The target is a HIT domain-containing protein from Pseudomonas.

Target sequence: MFALDSRLQQDTLPVGDFPLCRLVLMNDAQYPWFILVPRRDEISELFQLDTDDQQQLWQETTALAEMLKDTFGADKMNVATLGNMVSQLHMHVIVRRCGFHADSDTHSTHIRTV

Starting nanobody, numbered sequentially along the chain: QVQLQESGGGLVMTGGSLRLSCAVSGRTSSRYAIAWFRQAPGKEREFVSGMLLSVDLTYSADSVKDRFTISRDKTKNTVYLQMNSLKPEDTAVYYCAAGRSFLGLFRPTEKWYDYWGQGTQVTVSS

Predicted starting complex, target first:
């Protein structure tokens, strides 16, 4: 039976389910920060998913990223899996907007990096 | 213009099942969210279940998420609501609605939905 890690559950709002992944949104982020969690038991690493699930995860991740880029007008979509505090496999999909845009910076040569 | 036509309502016994259909016609975007709402007599219209068509993302209200499943048939341009284990409190007029915003699924209130069907009655008898 699939269960979302308690720290993810505590720190996020539910959004919905893709065919494979649960989609959640980080509660208190400065930018839209979504997380996909494959609904599979005892998976902590990408390579533990079978080949079909790995492909499905990627399809859901890239579809979400494209939709979010369009919806939020993002400059960049960041996609990563990081497991420092939560071992349950999860894919971060993060909307990035550069804070130097248009109104406040006429020096286009000063590009901020993350 | 998007047009929505519900069907499949009717009378059913407690514990029974029913499948509602929402036929979607007109010029649609792949970014439309389709949702079911319901309104019981004397109550406010409430969100039941929704789907973002482009990515097959679904969301259901807590009160129905274990019993109702939203799905689609791409070839018929139709969205379905499968209702199982029906209870008398599920008695309502069920509406299909369409909105062009991801927020319509994430924040599922009627203000995010621009197009509405005429509704179909579901009556669950004891």
């Amino acid at each position: 039976m699939f269960a979302l890690d308690s720290r993810l559950q505590q720190d996020t709002l539910p959004v919905g389910d893709f065919p494979l992944c649960r989609l959640v949104l980080m509660n208190d982020a400065q930018y839209p920060w979504f997380i996909l969690v494959p609904r599979r038991d005892e998976i902590s690493e990408l390579f533990q998913l079978d080949t079909d699930d790995q492909q499905q995860l990627w399809q859901e991740t890239t579809a979400l990223a494209e939709m979010l880029k369009d919806t939020f007008g993002a400059d960049k979509m960041n996609v990563a899996t990081l497991g420092n505090m939560v071992s349950q496999l999860h894919m971060h999909v993060i909307v990035r907007r550069c804070g130097f845009h248009a109104d406040s910076d006429t020096h286009s040569t000063h590009i901020r990096t993350v | 213009q998007v047009q929505l036509q519900e069907s499949g309502g009717g009378l059913v016994m407690t514990g029974g099942s029913l499948r509602l259909s929402c036929a979607v016609s007109g010029r649609t975007s792949s970014r439309y969210a389709i949702a079911w709402f319901r309104q019981a007599p004397g109550k406010e219209r409430e969100f039941v279940s929704g789907m973002l068509l482009s990515v097959d993302l679904t969301y259901s209200a807590d009160s129905v998420k274990d019993r109702f499943t939203i799905s689609r048939d791409k070839t018929k341009n139709t969205v379905y609501l499968q209702m199982n284990s029906l209870k008398p409190e599920d008695t309502a007029v069920y509406y299909c609605a369409a909105g062009r915003s991801f927020l319509g699924l994430f924040r599922p209130t009627e203000k995010w939905y621009d197009y509405w069907g005429q509704g179909t009655q579901v009556t669950v008898s004891s």

All structures and outcomes here were computed at the binding interface, and none was measured.

The first mutant was L52T/Y59F, in CDR2. Leu52 lay against target Met67, and Tyr59 against Val15 and Gly16 on a target strand. With both replacements introduced, the predicted complex was about as tight as before, so the starting design remained the current lead. Thr52 still reached Met67, while Phe59 kept only Gly16. The tyrosine hydroxyl appeared dispensable.

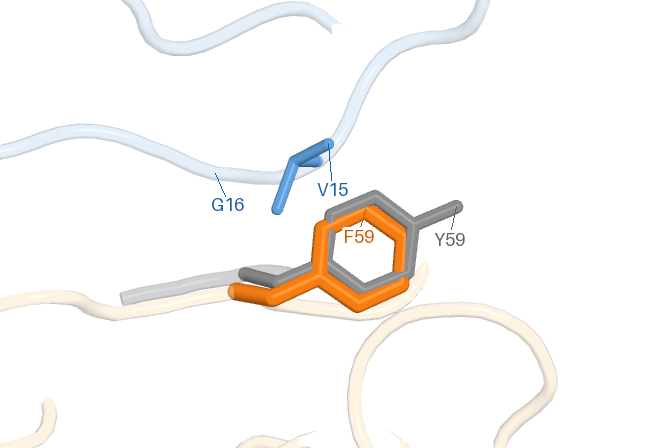
Y59F beside target Val15 and Gly16, with the old side chain gray, the new one orange and target residues blue. The close-ups each come from a single predicted structure, whose polar contacts are dashed; the text goes by what most predictions agree on, which may be fewer bonds.

V55M/D56V/Y59T changed Tyr59 along with Val55, which touched target Phe18 and Ala63, and Asp56, which touched Pro19. Its affinity was estimated to be close to the current lead's. Met55 added target Met67, Val56 stayed on Pro19, and Thr59 traded ring packing for a hydrogen bond to the Val15 backbone. Gains and losses may have cancelled.

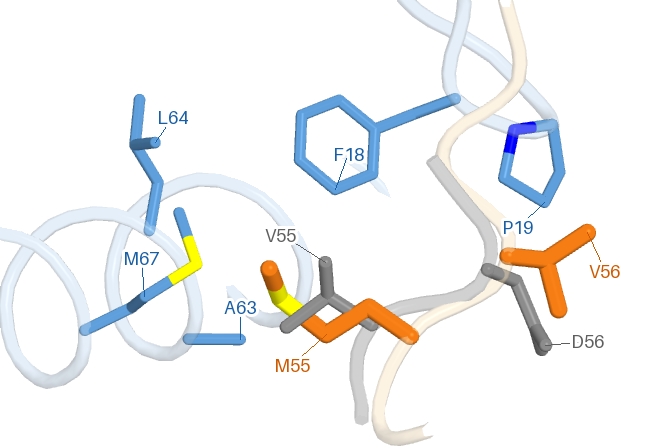
V55M/D56V near target Phe18, Pro19, Ala63 and Met67.

V55L/S101T paired another replacement of Val55 with one at CDR3 Ser101, which had no stable contact. Carrying these, the nanobody was predicted to bind like the current lead. Leu55 extended to target Met67 and Thr101 stayed clear, so a longer side chain at 55 seemed insufficient.

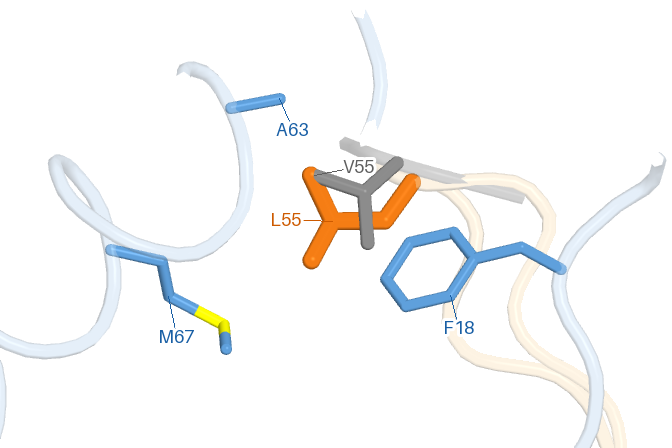
V55L with target Phe18, Ala63 and Met67.

D56G/T58N replaced Asp56, next to target Pro19, and Thr58, which hydrogen-bonded to the backbone of target Asp17. The computed outcome was negative for binding. Asn58 preserved the hydrogen bonds, but Gly56 only grazed the target. Lost packing or a more flexible CDR2 may have been responsible.

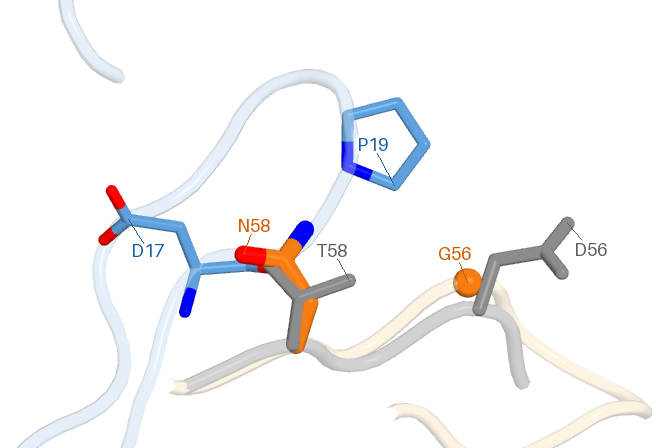
D56G/T58N beside target Asp17 and Pro19.

R31L/Y59M replaced Tyr59 and CDR1 Arg31, which formed a salt bridge with Asp70 on the target helix. The modelled complex was much weaker, and the nanobody could not be placed reliably. Leucine cannot pair with a carboxylate, which suggested one cause, although Met59 could also have contributed.

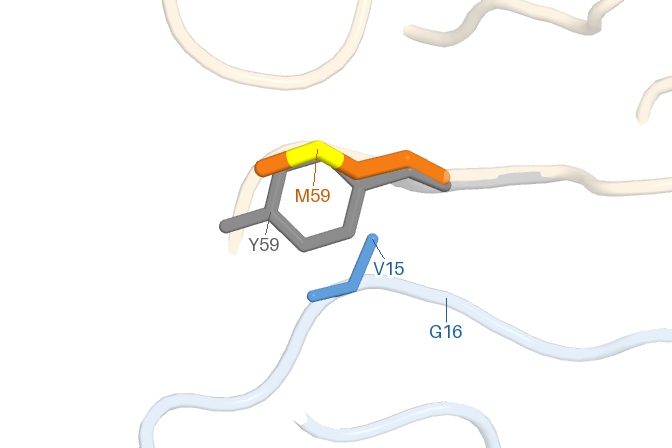
Y59M near target Val15 and Gly16.

D56I/L57I/T58I covered the stretch facing target Pro19 and Asp17, including Leu57, which rested on Gly16, Asp17, Phe18 and Leu23. Estimated affinity was far below the current lead's, with no dependable binding geometry. Consecutive isoleucines, branched close to the backbone, may have disturbed the fit along the target strand.

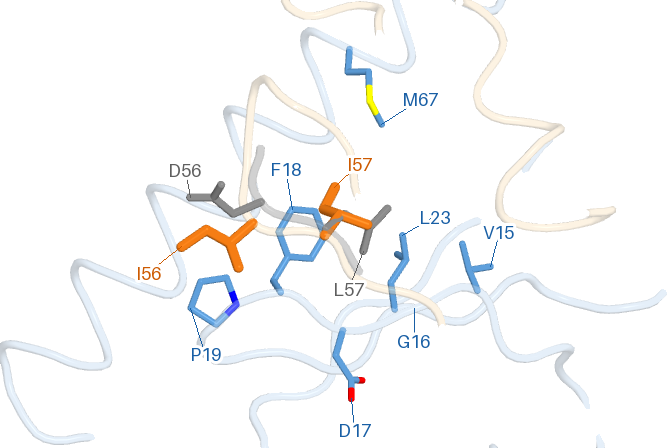
D56I/L57I laid onto the earlier design's pose, near target Gly16, Asp17, Phe18, Pro19 and Leu23.

S54L/V55L changed Ser54, which had no lasting contact, and Val55, between target Phe18 and Ala63. The nanobody was predicted to bind better, and this mutant became the current lead. Leu54 covered Ala63 and Met67 on the target helix, while Leu55 added Gln59 and Glu60 to its contacts. Since V55L had brought no gain alongside S101T, the likely benefit was Leu54 burying nonpolar surface, alone or together with Leu55.

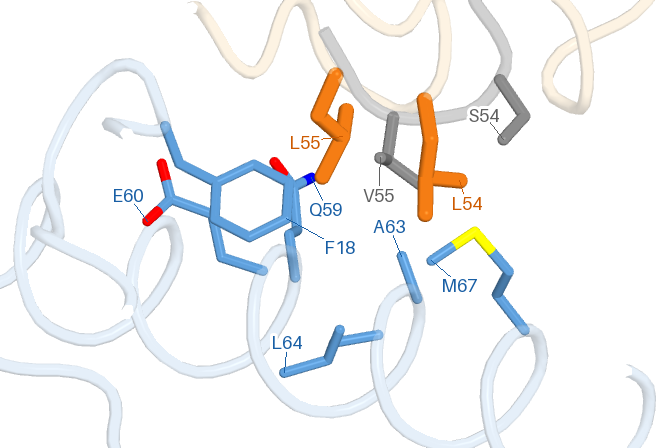
S54L/V55L against target Phe18, Gln59, Glu60, Ala63 and Met67.

Y32W/F106I replaced CDR1 Tyr32, without a steady contact, and CDR3 Phe106, which sat on target Val15, Leu25 and Phe34. The computed effect on binding was positive, and both replacements were carried forward. Trp32 made no steady contact either. Ile106 kept Val15 and Phe34, and the binder's Tyr59 settled onto Val15 and Gly16. A smaller side chain may have let the loops sit closer, but an indirect effect of Trp32 remained possible.

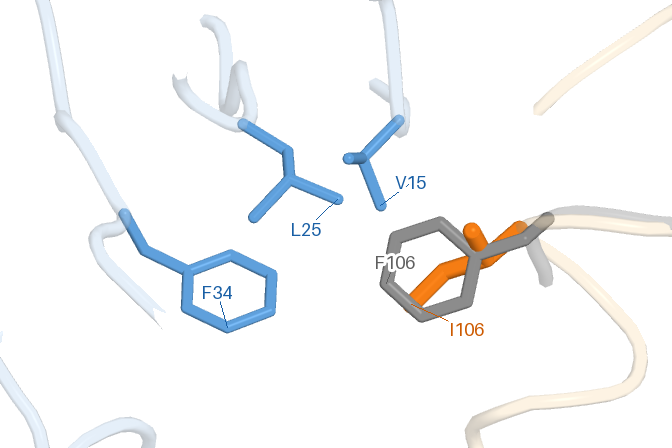
F106I with target Val15, Leu25 and Phe34.

L55W/L57M altered Leu55, now on target Phe18, Gln59 and Glu60, and Leu57, on the other side of Phe18. The predicted complex was far weaker and its arrangement uncertain. Tryptophan may have been too bulky, or methionine a poor match for the leucine's site.

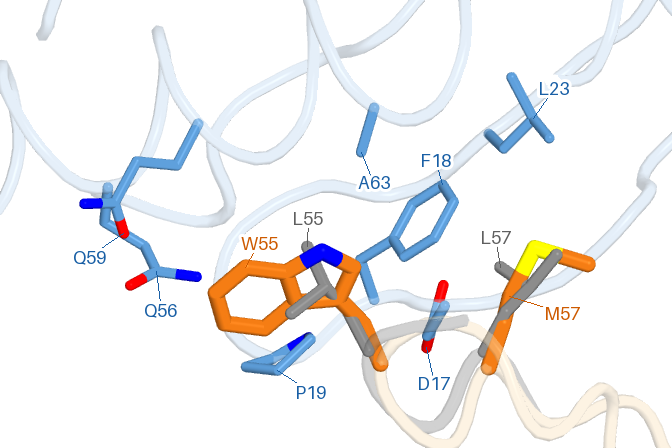
L55W/L57M near target Asp17, Phe18, Leu23, Gln59 and Ala63.

L55T/L105Y changed Leu55 and CDR3 Leu105, which only brushed target Val15. Affinity was estimated to be much lower than the current lead's, and no trustworthy pose emerged. Threonine offered less nonpolar surface to target Phe18, though the added ring at 105 might equally have interfered.

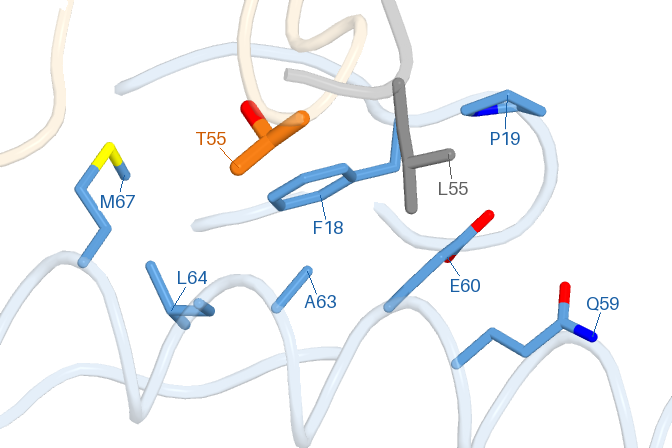
L55T near target Phe18, Gln59, Glu60 and Ala63.

In A33V/F102I/L103R, CDR1 Ala33 had no regular contact, Phe102 touched target Val15, Leu23, Phe34, Met67 and Leu68, and Leu103 skimmed Phe72. With these replacements, the nanobody was predicted to bind better, making this the current lead. Ile102 kept only Val15 and Met67, Arg103 grazed target Thr71 and Phe72, and Val33 stayed off the target. The contacts did not explain the gain, and no single replacement could be credited.

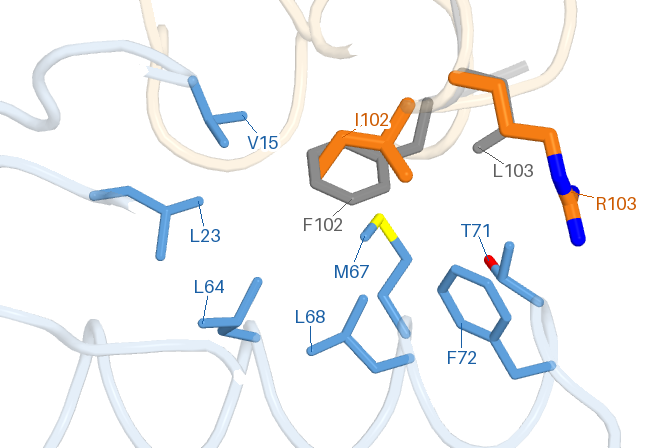
F102I/L103R near target Val15, Leu23, Met67, Leu68, Thr71 and Phe72.

L55M/I102W replaced Leu55, beside target Phe18, and Ile102, which bridged Val15 and Met67. The computed outcome was strongly negative for binding. Met55 lost target Glu60. Trp102 left Val15 and lay against Phe34, Met67, Leu68 and Thr71, while the binder's Ile106 lost Val15 and Phe34. The large ring probably pushed CDR3 off the strand surface.

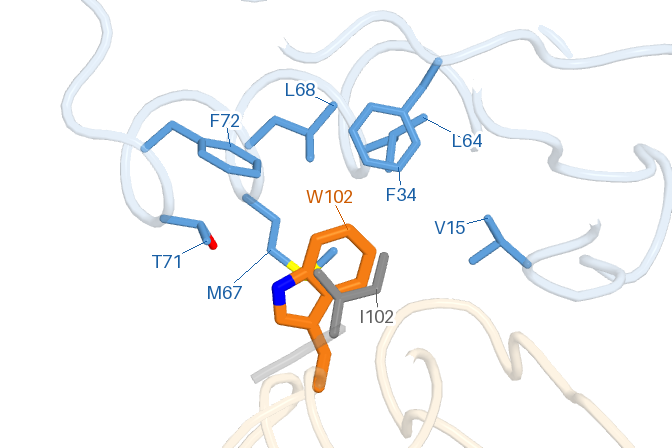
I102W among target Val15, Phe34, Met67, Leu68 and Thr71.

R31Q/L57P/T58S changed the salt-bridge partner of target Asp70, the leucine on Phe18 and Leu23, and the threonine paired with Asp17. The modelled complex was much weaker, with no well-defined placement. Glutamine lacks the charge, and proline could have distorted the backbone pairing next to it.

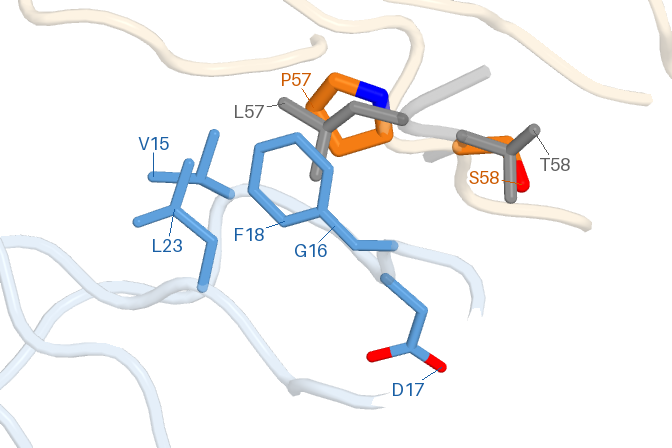
L57P/T58S near target Gly16, Asp17, Phe18 and Leu23.

L55A/L57N replaced both leucines flanking target Phe18. Estimated affinity fell far below the current lead's, and the binding mode was unresolved. One small and one polar side chain presumably left this hydrophobic patch poorly covered.

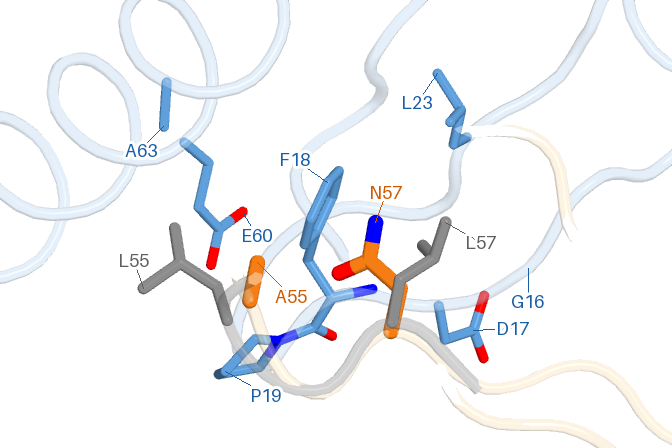
L55A/L57N laid onto the earlier design's pose, near target Asp17, Phe18, Leu23, Glu60 and Ala63.

L52I/L55F/L105R changed leucines touching target Met67, Phe18 and, lightly, Val15. The nanobody was predicted to bind far worse and could not be docked with confidence. Altered shape in CDR2 or a charge near nonpolar Val15 could each have been the cause.

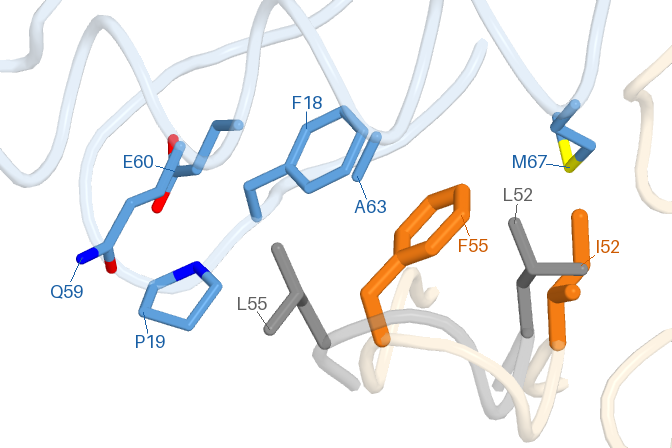
L52I/L55F near target Phe18, Gln59, Glu60, Ala63 and Met67.

R103A/I106F replaced Arg103, at the edge of target Thr71 and Phe72, and Ile106, which in the current lead touched Val15, Leu25 and Phe34. The computed effect on binding was negative. Ala103 had no stable contact and Phe106 lost Phe34. This agreed with Y32W/F106I in favoring isoleucine at 106, although neither mutant isolated it.

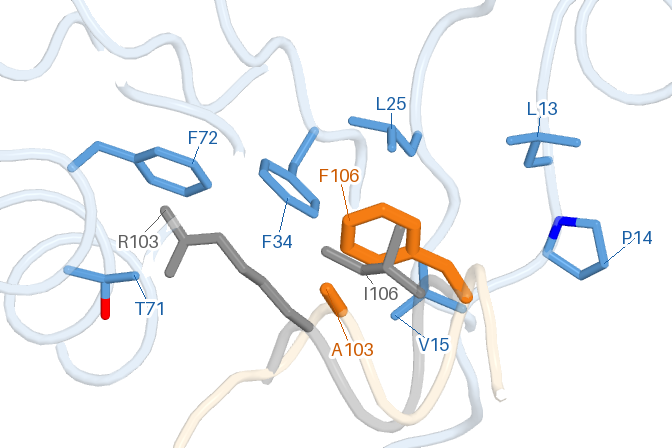
R103A/I106F near target Val15, Leu25, Phe34, Thr71 and Phe72.

R31V/Y59M replaced Arg31, paired with target Asp70, and Tyr59, spread over Pro14, Val15 and Gly16. The predicted complex was far weaker, without a reliable orientation. As with R31L/Y59M, the lost salt bridge was a plausible cause but could not be separated from Met59.

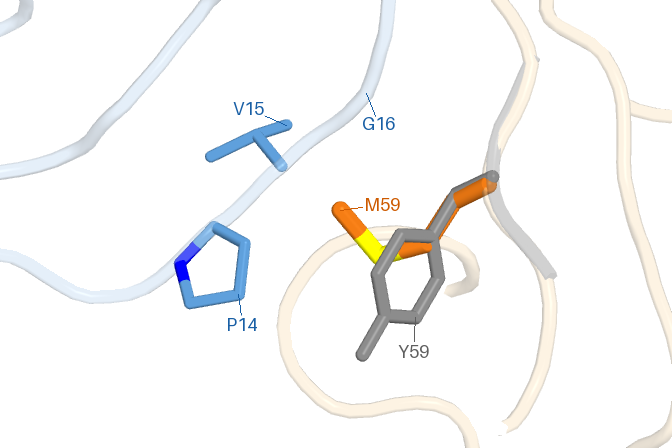
Y59M laid onto the earlier design's pose, beside target Pro14, Val15 and Gly16.

The best design overall carried Y32W/A33V/S54L/V55L/F102I/L103R/F106I. It was predicted to bind far better than the start, with a confidently modelled interface.

Final sequence: QVQLQESGGGLVMTGGSLRLSCAVSGRTSSRWVIAWFRQAPGKEREFVSGMLLLLDLTYSADSVKDRFTISRDKTKNTVYLQMNSLKPEDTAVYYCAAGRSIRGLIRPTEKWYDYWGQGTQVTVSS

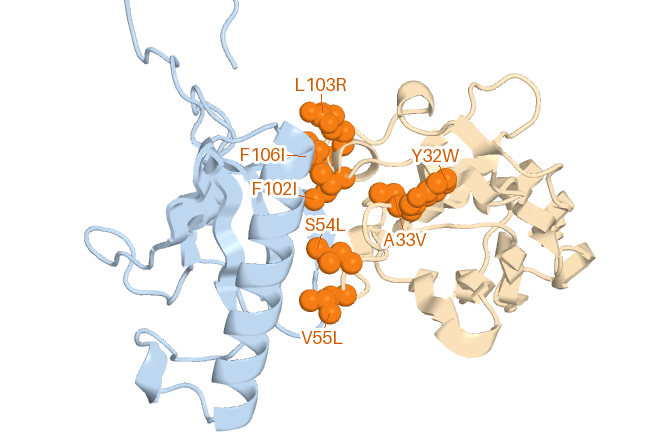
The final complex, with the target pale blue, the binder pale orange and side chains that differ from the start as orange spheres.

For this target, the predictions favored aliphatic coverage of the strands and neighboring helix, held by a few polar contacts. In CDR2, that meant Leu54 on target Ala63 and Met67, with Leu52 also on Met67, and Leu55 and Leu57 around target Phe18. Residue 58 supplied a backbone hydrogen bond to target Asp17, and Tyr59 covered Pro14 to Gly16, although phenylalanine and threonine were tolerated at 59 in the starting design. In CDR3, the favored combinations had isoleucine at 102, bridging target Val15 and Met67, and at 106, over Val15, Leu25 and Phe34. Arg31 provided the positive charge for target Asp70.

The predictions argued against replacing Arg31 or Leu57, moving away from Leu55 once Leu54 was present, or introducing glycine at 56 or tryptophan at 102. Each of these was tried only alongside other replacements, so the individual cautions remained inferences.